# Substitutions in a minibinder against an Ssb-like OB fold

Target, single-stranded DNA binding protein Ssb-like OB fold domain-containing protein: MTIEDAKNQRSDITLQGTIEEKGEPRTVNTKYGETQVCDSYLKDETGRIKLTLWGEDIEKVKNGDTVSIQGAYTTTFRNEVQLNVPKKNGKLEVISN

Starting minibinder, 86 residues: SEEEEAEEEEALEGLDEIEAMDFLQLIFMREFRRLEASRSDRLFDRVIGFLERLMERVGRRGLDLAADAALDHIERIQERRQELNQ

The site spans the target's strands and neighboring loops, where the aromatics Trp54, Tyr73 and Phe77 lie among the basic residues Arg10, Arg26, Lys31, Arg78, Lys87 and Lys88. In the starting design, our first baseline, binder helix 2 meets target Arg10, Tyr73, Phe77 and Arg78. Helix 3 reaches the target's Lys31 loop, and helix 4 runs from its Lys88 loop across Trp54 to Val28.

All structures and binding effects described here are computed predictions, not experimental measurements.

## Round 1: E52D

The calculation is indifferent to E52D, and the baseline stays. Binder Glu52, on helix 3, packs against target Lys31 and forms a salt bridge with it. The shorter aspartate hardly reaches that lysine, which suggests the bridge contributes little.

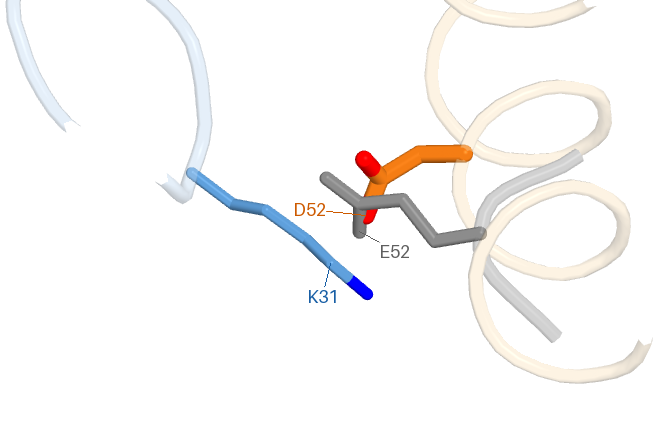
E52D beside target Lys31, with the old side chain in gray, the new one in orange and the target in blue. Each close-up shows one of several predicted models, with close polar atoms joined by dashes; only those that persist from model to model count as bonds in the text.

## Round 2: E52Q+Q82Y

E52Q+Q82Y is strongly disfavored by the calculation and is dropped. It removes the binder charge facing target Lys31 and replaces binder Gln82, on helix 4, which hydrogen-bonds to target Thr27 and Asn29. The variant cannot be placed reliably, so its contacts are unknown, and this round cannot separate the two substitutions.

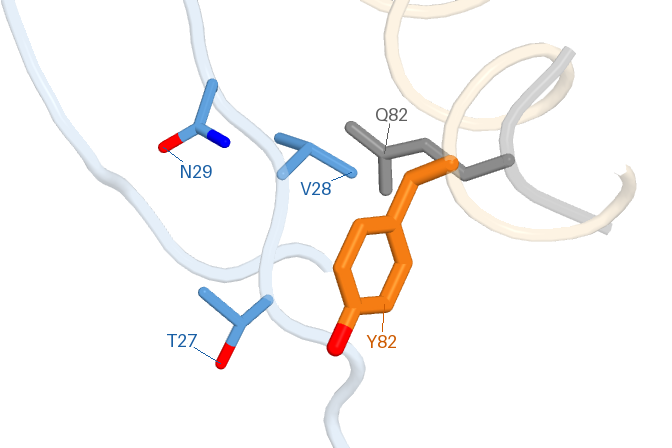
Q82Y with target Thr27, Val28 and Asn29.

## Round 3: E36Y

E36Y is neither favored nor disfavored, so it is not kept. On helix 2, binder Glu36 forms a salt bridge with target Arg78, which tyrosine only grazes. This ion pair also appears dispensable.

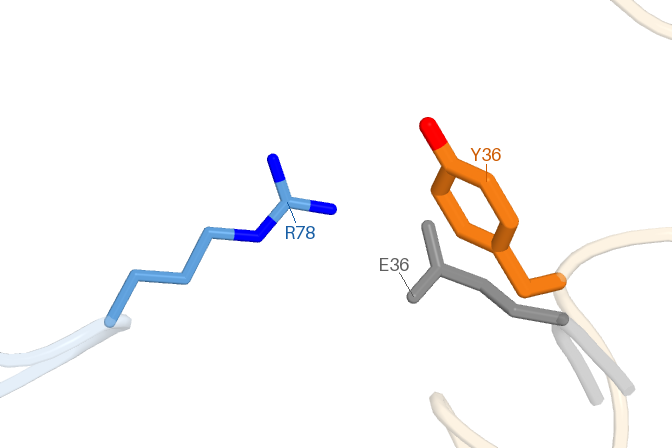
E36Y beside target Arg78.

## Round 4: E75K

The calculation favors E75K, which enters the baseline. Binder Glu75, on helix 4, rests against target Trp54; lysine keeps that contact and adds target Thr35. The wider packing may explain the gain, as may removing an acid from beside an aromatic ring.

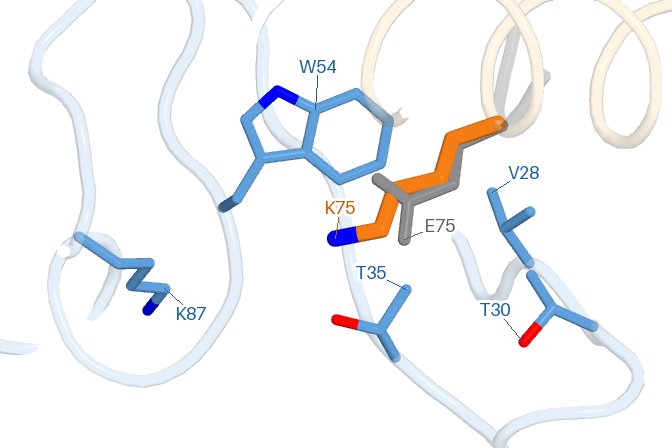
E75K among target Val28, Thr30, Thr35, Trp54 and Lys87.

## Round 5: I18E

I18E is heavily disfavored and is discarded. Binder Ile18, on helix 2, lies against target Arg10. Glutamate could in principle pair with arginine, but no dependable pose emerges. Nonpolar packing may be what this position needs, although there are no new contacts to confirm it.

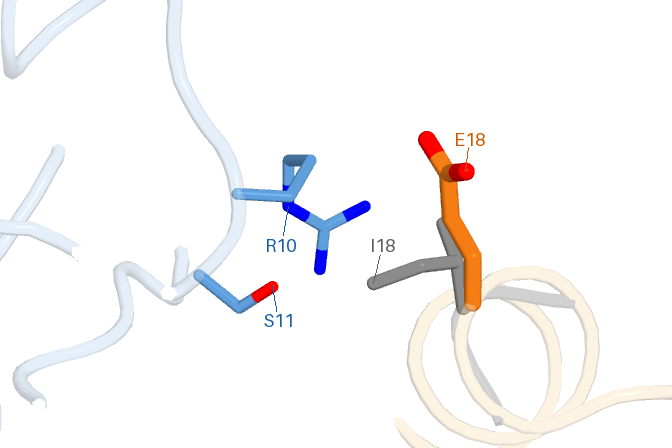
I18E laid onto the earlier design's pose, with target Arg10 and Ser11.

## Round 6: D68S

The calculation strongly disfavors D68S, leaving the baseline unchanged. Binder Asp68, on helix 4, hydrogen-bonds to target Tyr73 and packs against both that ring and target Pro86. Serine still touches the tyrosine, but bonds to it through the backbone and loses the proline. The carboxylate's reach and hydrogen bonding probably matter.

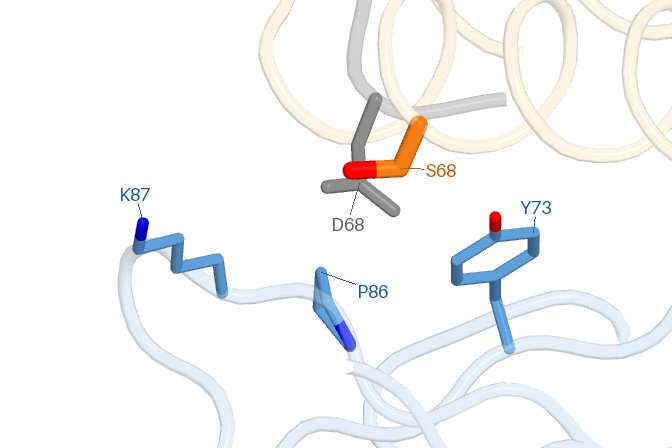
D68S with target Tyr73, Pro86 and Lys87.

## Round 7: D72N

D72N is favored by the calculation and joins E75K in the baseline. Binder Asp72, on helix 4, both packs against and hydrogen-bonds to target Trp54, while asparagine retains only the packing. A plausible reading is that a neutral side chain costs less to bury beside the indole, outweighing the lost bond.

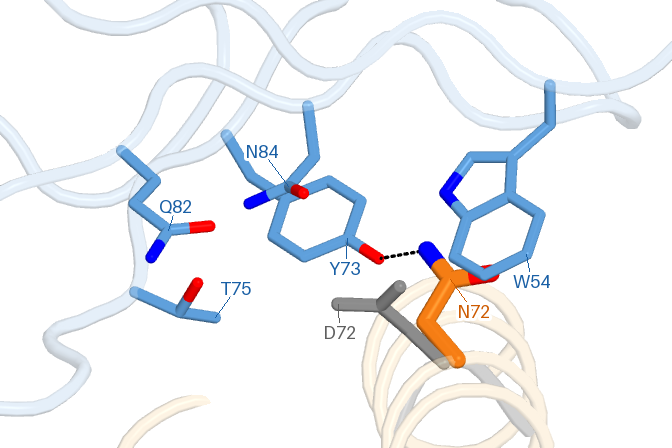
D72N among target Trp54, Tyr73, Thr75, Gln82 and Asn84.

## Round 8: E52Y

E52Y comes out level with the baseline and is set aside. Binder Glu52 here has a salt bridge to target Lys31 and a hydrogen bond to target Tyr32. Tyrosine gives up both, staying against the lysine and bonding to its backbone. Binder Glu56 takes over the salt bridge, perhaps compensating.

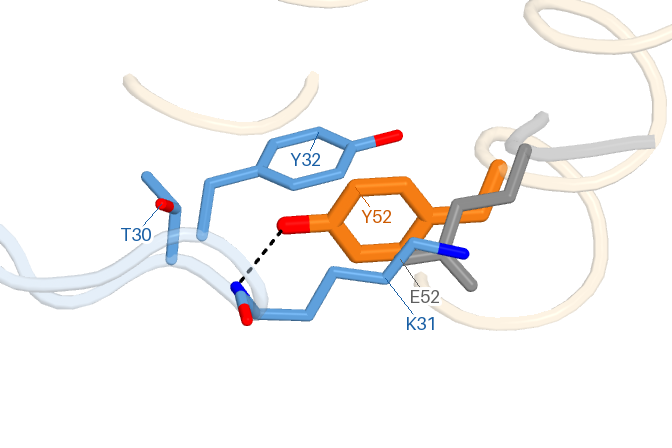
E52Y with target Thr30, Lys31 and Tyr32.

## Round 9: D22E+N72M

The calculation shows no clear preference for D22E+N72M, and neither substitution is retained. On helix 2, binder Glu22 preserves the aspartate's salt bridge to target Arg10 and adds packing. Binder Met72 keeps the asparagine's contact with target Trp54 and also reaches target Thr75. Both changes may be tolerated, or their effects may cancel.

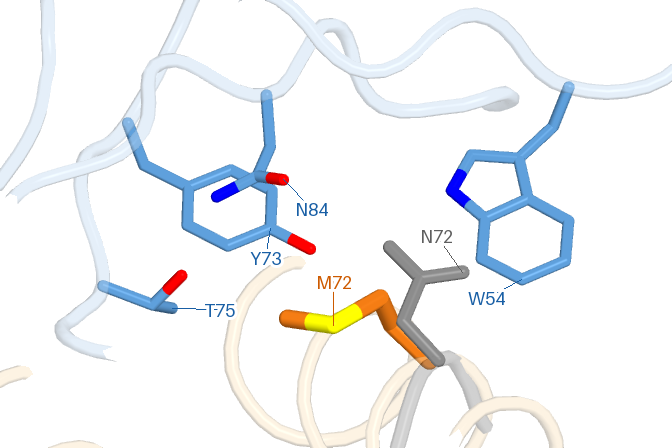
N72M with target Trp54, Tyr73, Thr75 and Asn84.

## Round 10: K75Y+R76Y

K75Y+R76Y is favored and becomes the baseline, with D72N retained. Binder Tyr75 adds target Thr30 to the lysine's contacts with Thr35 and Trp54. Next along helix 4, binder Arg76 pairs with target Asp39 and hydrogen-bonds to target Thr52 and Gln82, but sits near the positive target Lys50. Tyrosine trades these interactions for packing against target Trp54. Better coverage of the indole and less repulsion could both help, though neither substitution is isolated.

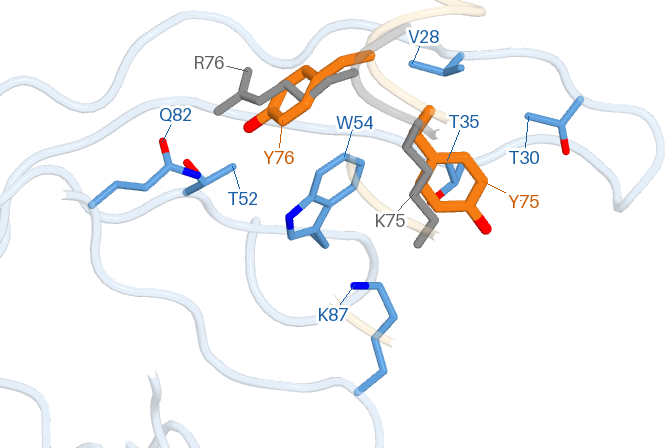
K75Y+R76Y with target residues including Thr30, Thr35, Thr52 and Trp54.

## Round 11: D68P

D68P is sharply disfavored by the calculation and goes no further. In this baseline, binder Asp68 engages target Tyr73 and Pro86, and holds target Lys87 through a salt bridge and a backbone hydrogen bond. Proline merely brushes target Trp54 and Tyr73. The binder shifts, gaining contacts at the target's Lys31 loop but losing others at its Arg10, Arg78 and Lys88. As with serine, the missing carboxylate is a likely cause, and proline may also distort the helix.

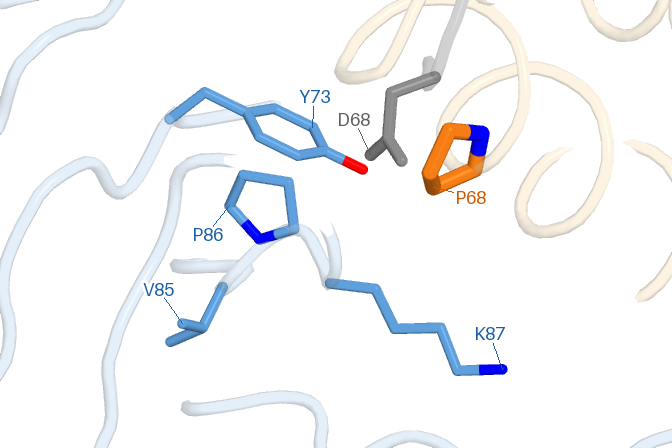
D68P with target Tyr73, Val85, Pro86 and Lys87.

## Round 12: Y76H

The calculation disfavors Y76H, so binder Tyr76 stays. Histidine loses the packing against target Trp54 and makes only a glancing contact with target Gln82. The smaller, more polar ring seems less able to cover the tryptophan.

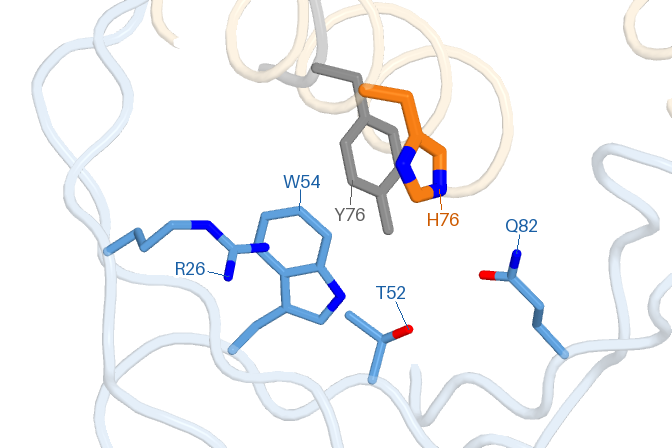
Y76H with target Arg26, Thr52, Trp54 and Gln82.

## Round 13: L65V

L65V is disfavored, and the baseline holds. Binder Leu65, on helix 4, spans target Tyr73 and Pro86, whereas valine reaches only the tyrosine. Shorter reach probably accounts for this, perhaps together with valine's lower helix propensity.

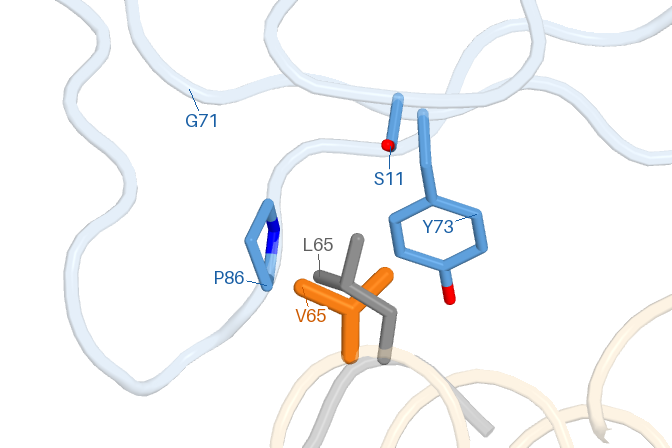
L65V with target Ser11, Gly71, Tyr73 and Pro86.

## Round 14: Y75R+Q78L

The pair Y75R+Q78L is disfavored by the calculation and is not carried forward. Binder Arg75 keeps target Trp54 and exchanges target Thr30 and Thr35 for Val28 and Val37. It gains a salt bridge to target Asp39 but approaches the like charge of target Arg26. Further along helix 4, binder Gln78 packs against target Val28 and bonds to the target Asn29 backbone; leucine scarcely meets either. Repulsion, the lost bond or binder Tyr76 leaving target Trp54 could each contribute.

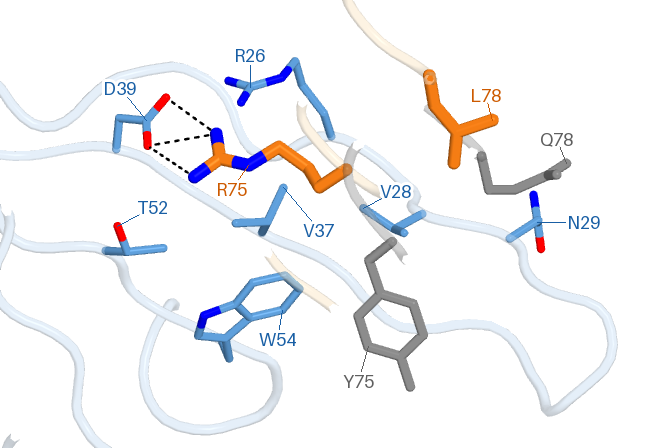
Y75R+Q78L with target residues including Arg26, Val28, Asn29, Asp39 and Trp54.

## Round 15: Q82Y

On its own, Q82Y is disfavored and is dropped. Binder Gln82 hydrogen-bonds to the backbone of target Thr27 and Asn29 and lies against target Val28. Tyrosine finds no lasting contact. An amide, able to donate and accept hydrogen bonds, appears to suit this exposed strand backbone, which may partly explain round 2.

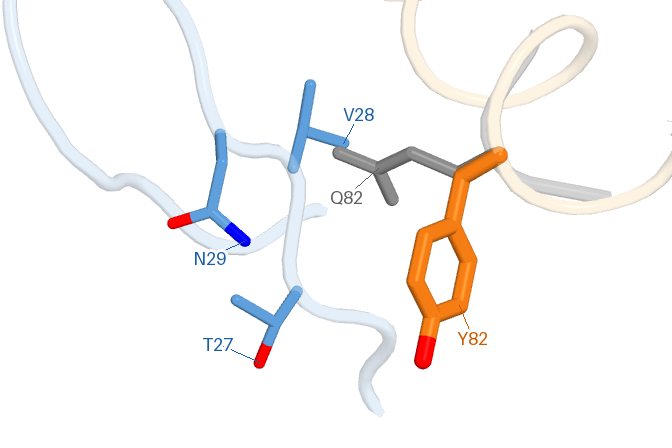
Q82Y beside target Thr27, Val28 and Asn29.

## Round 16: F50L+H73F

F50L+H73F is essentially neutral in the calculation, and the baseline is kept. Binder position 50, on helix 3, has no persistent target contact with either side chain. Binder His73, on helix 4, has none either, and phenylalanine there only skims target Thr75. Both positions seem peripheral to the interface.

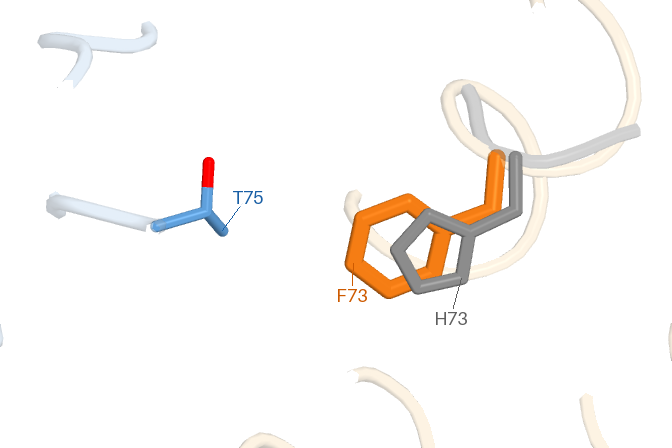
H73F beside target Thr75.

## Round 17: E52M

With E52M the prediction hardly moves, so binder Glu52 remains. Methionine replaces the salt bridge to target Lys31 and the hydrogen bond to target Tyr32 with packing against that tyrosine. The position again appears to accept quite different chemistries.

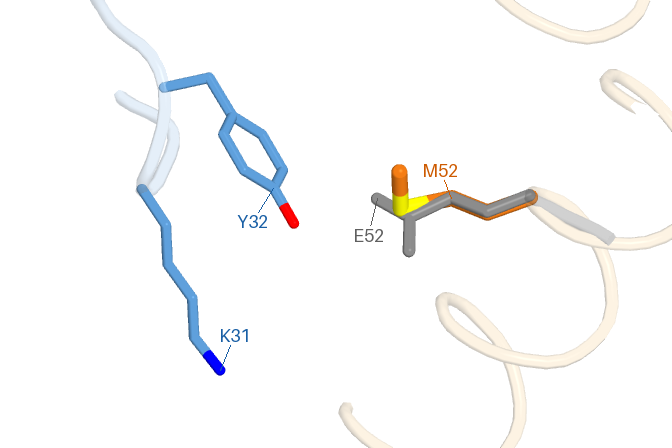
E52M with target Lys31 and Tyr32.

## Round 18: Y75I

The calculation favors Y75I, and it enters the baseline. Binder Ile75 retains the tyrosine's contacts with target Thr35 and Trp54 while exchanging target Thr30 for Val28. A compact, branched hydrocarbon plausibly fits this largely nonpolar patch better than a tyrosine or a charged side chain does.

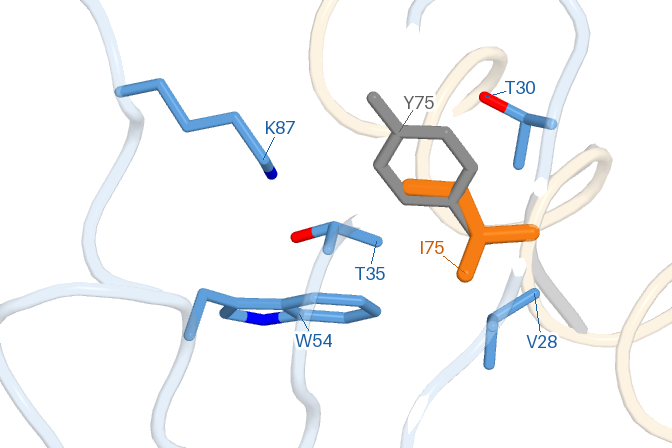
Y75I among target Val28, Thr30, Thr35, Trp54 and Lys87.

## The final design

The best design is that of round 18. It carries D72N+E75I+R76Y, all on helix 4, and is strongly favored by the calculation over the start.

Final sequence: SEEEEAEEEEALEGLDEIEAMDFLQLIFMREFRRLEASRSDRLFDRVIGFLERLMERVGRRGLDLAADAALNHIIYIQERRQELNQ

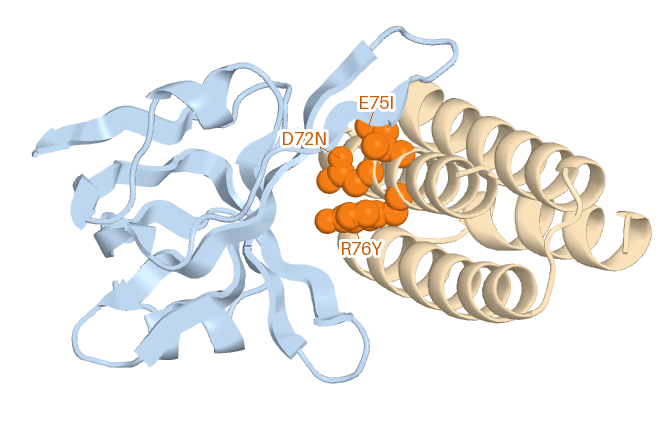
The whole final complex, with the target in pale blue, the binder in pale orange and side chains that differ from the start as orange spheres.

## What this target wants from a binder

The predictions favor uncharged packing around target Trp54. On the binder, that means a neutral residue such as asparagine at 72, isoleucine at 75 reaching target Val28 and Thr35, and tyrosine rather than histidine at 76.

On either side of that patch, they favor keeping specific anchors. Binder Asp68 supplies a carboxylate to target Tyr73 and Lys87, binder Leu65 spans target Tyr73 and Pro86, and binder Gln82 offers an amide to the target's strand backbone. Binder Gln78 may serve similarly, though it is never changed alone. On helix 2, nonpolar Ile18 is preferred over glutamate against target Arg10. Binder Phe28, Met29 and Phe32 cover target Phe77 but remain untested.

The changes to avoid, according to the predictions, are serine or proline at binder position 68, glutamate at 18, valine at 65, tyrosine at 82, and arginine at 75 combined with leucine at 78. Binder positions 36 and 52 can lose their salt bridges with little effect on predicted binding, so an ion pair with this basic site is not enough to mark a position as important.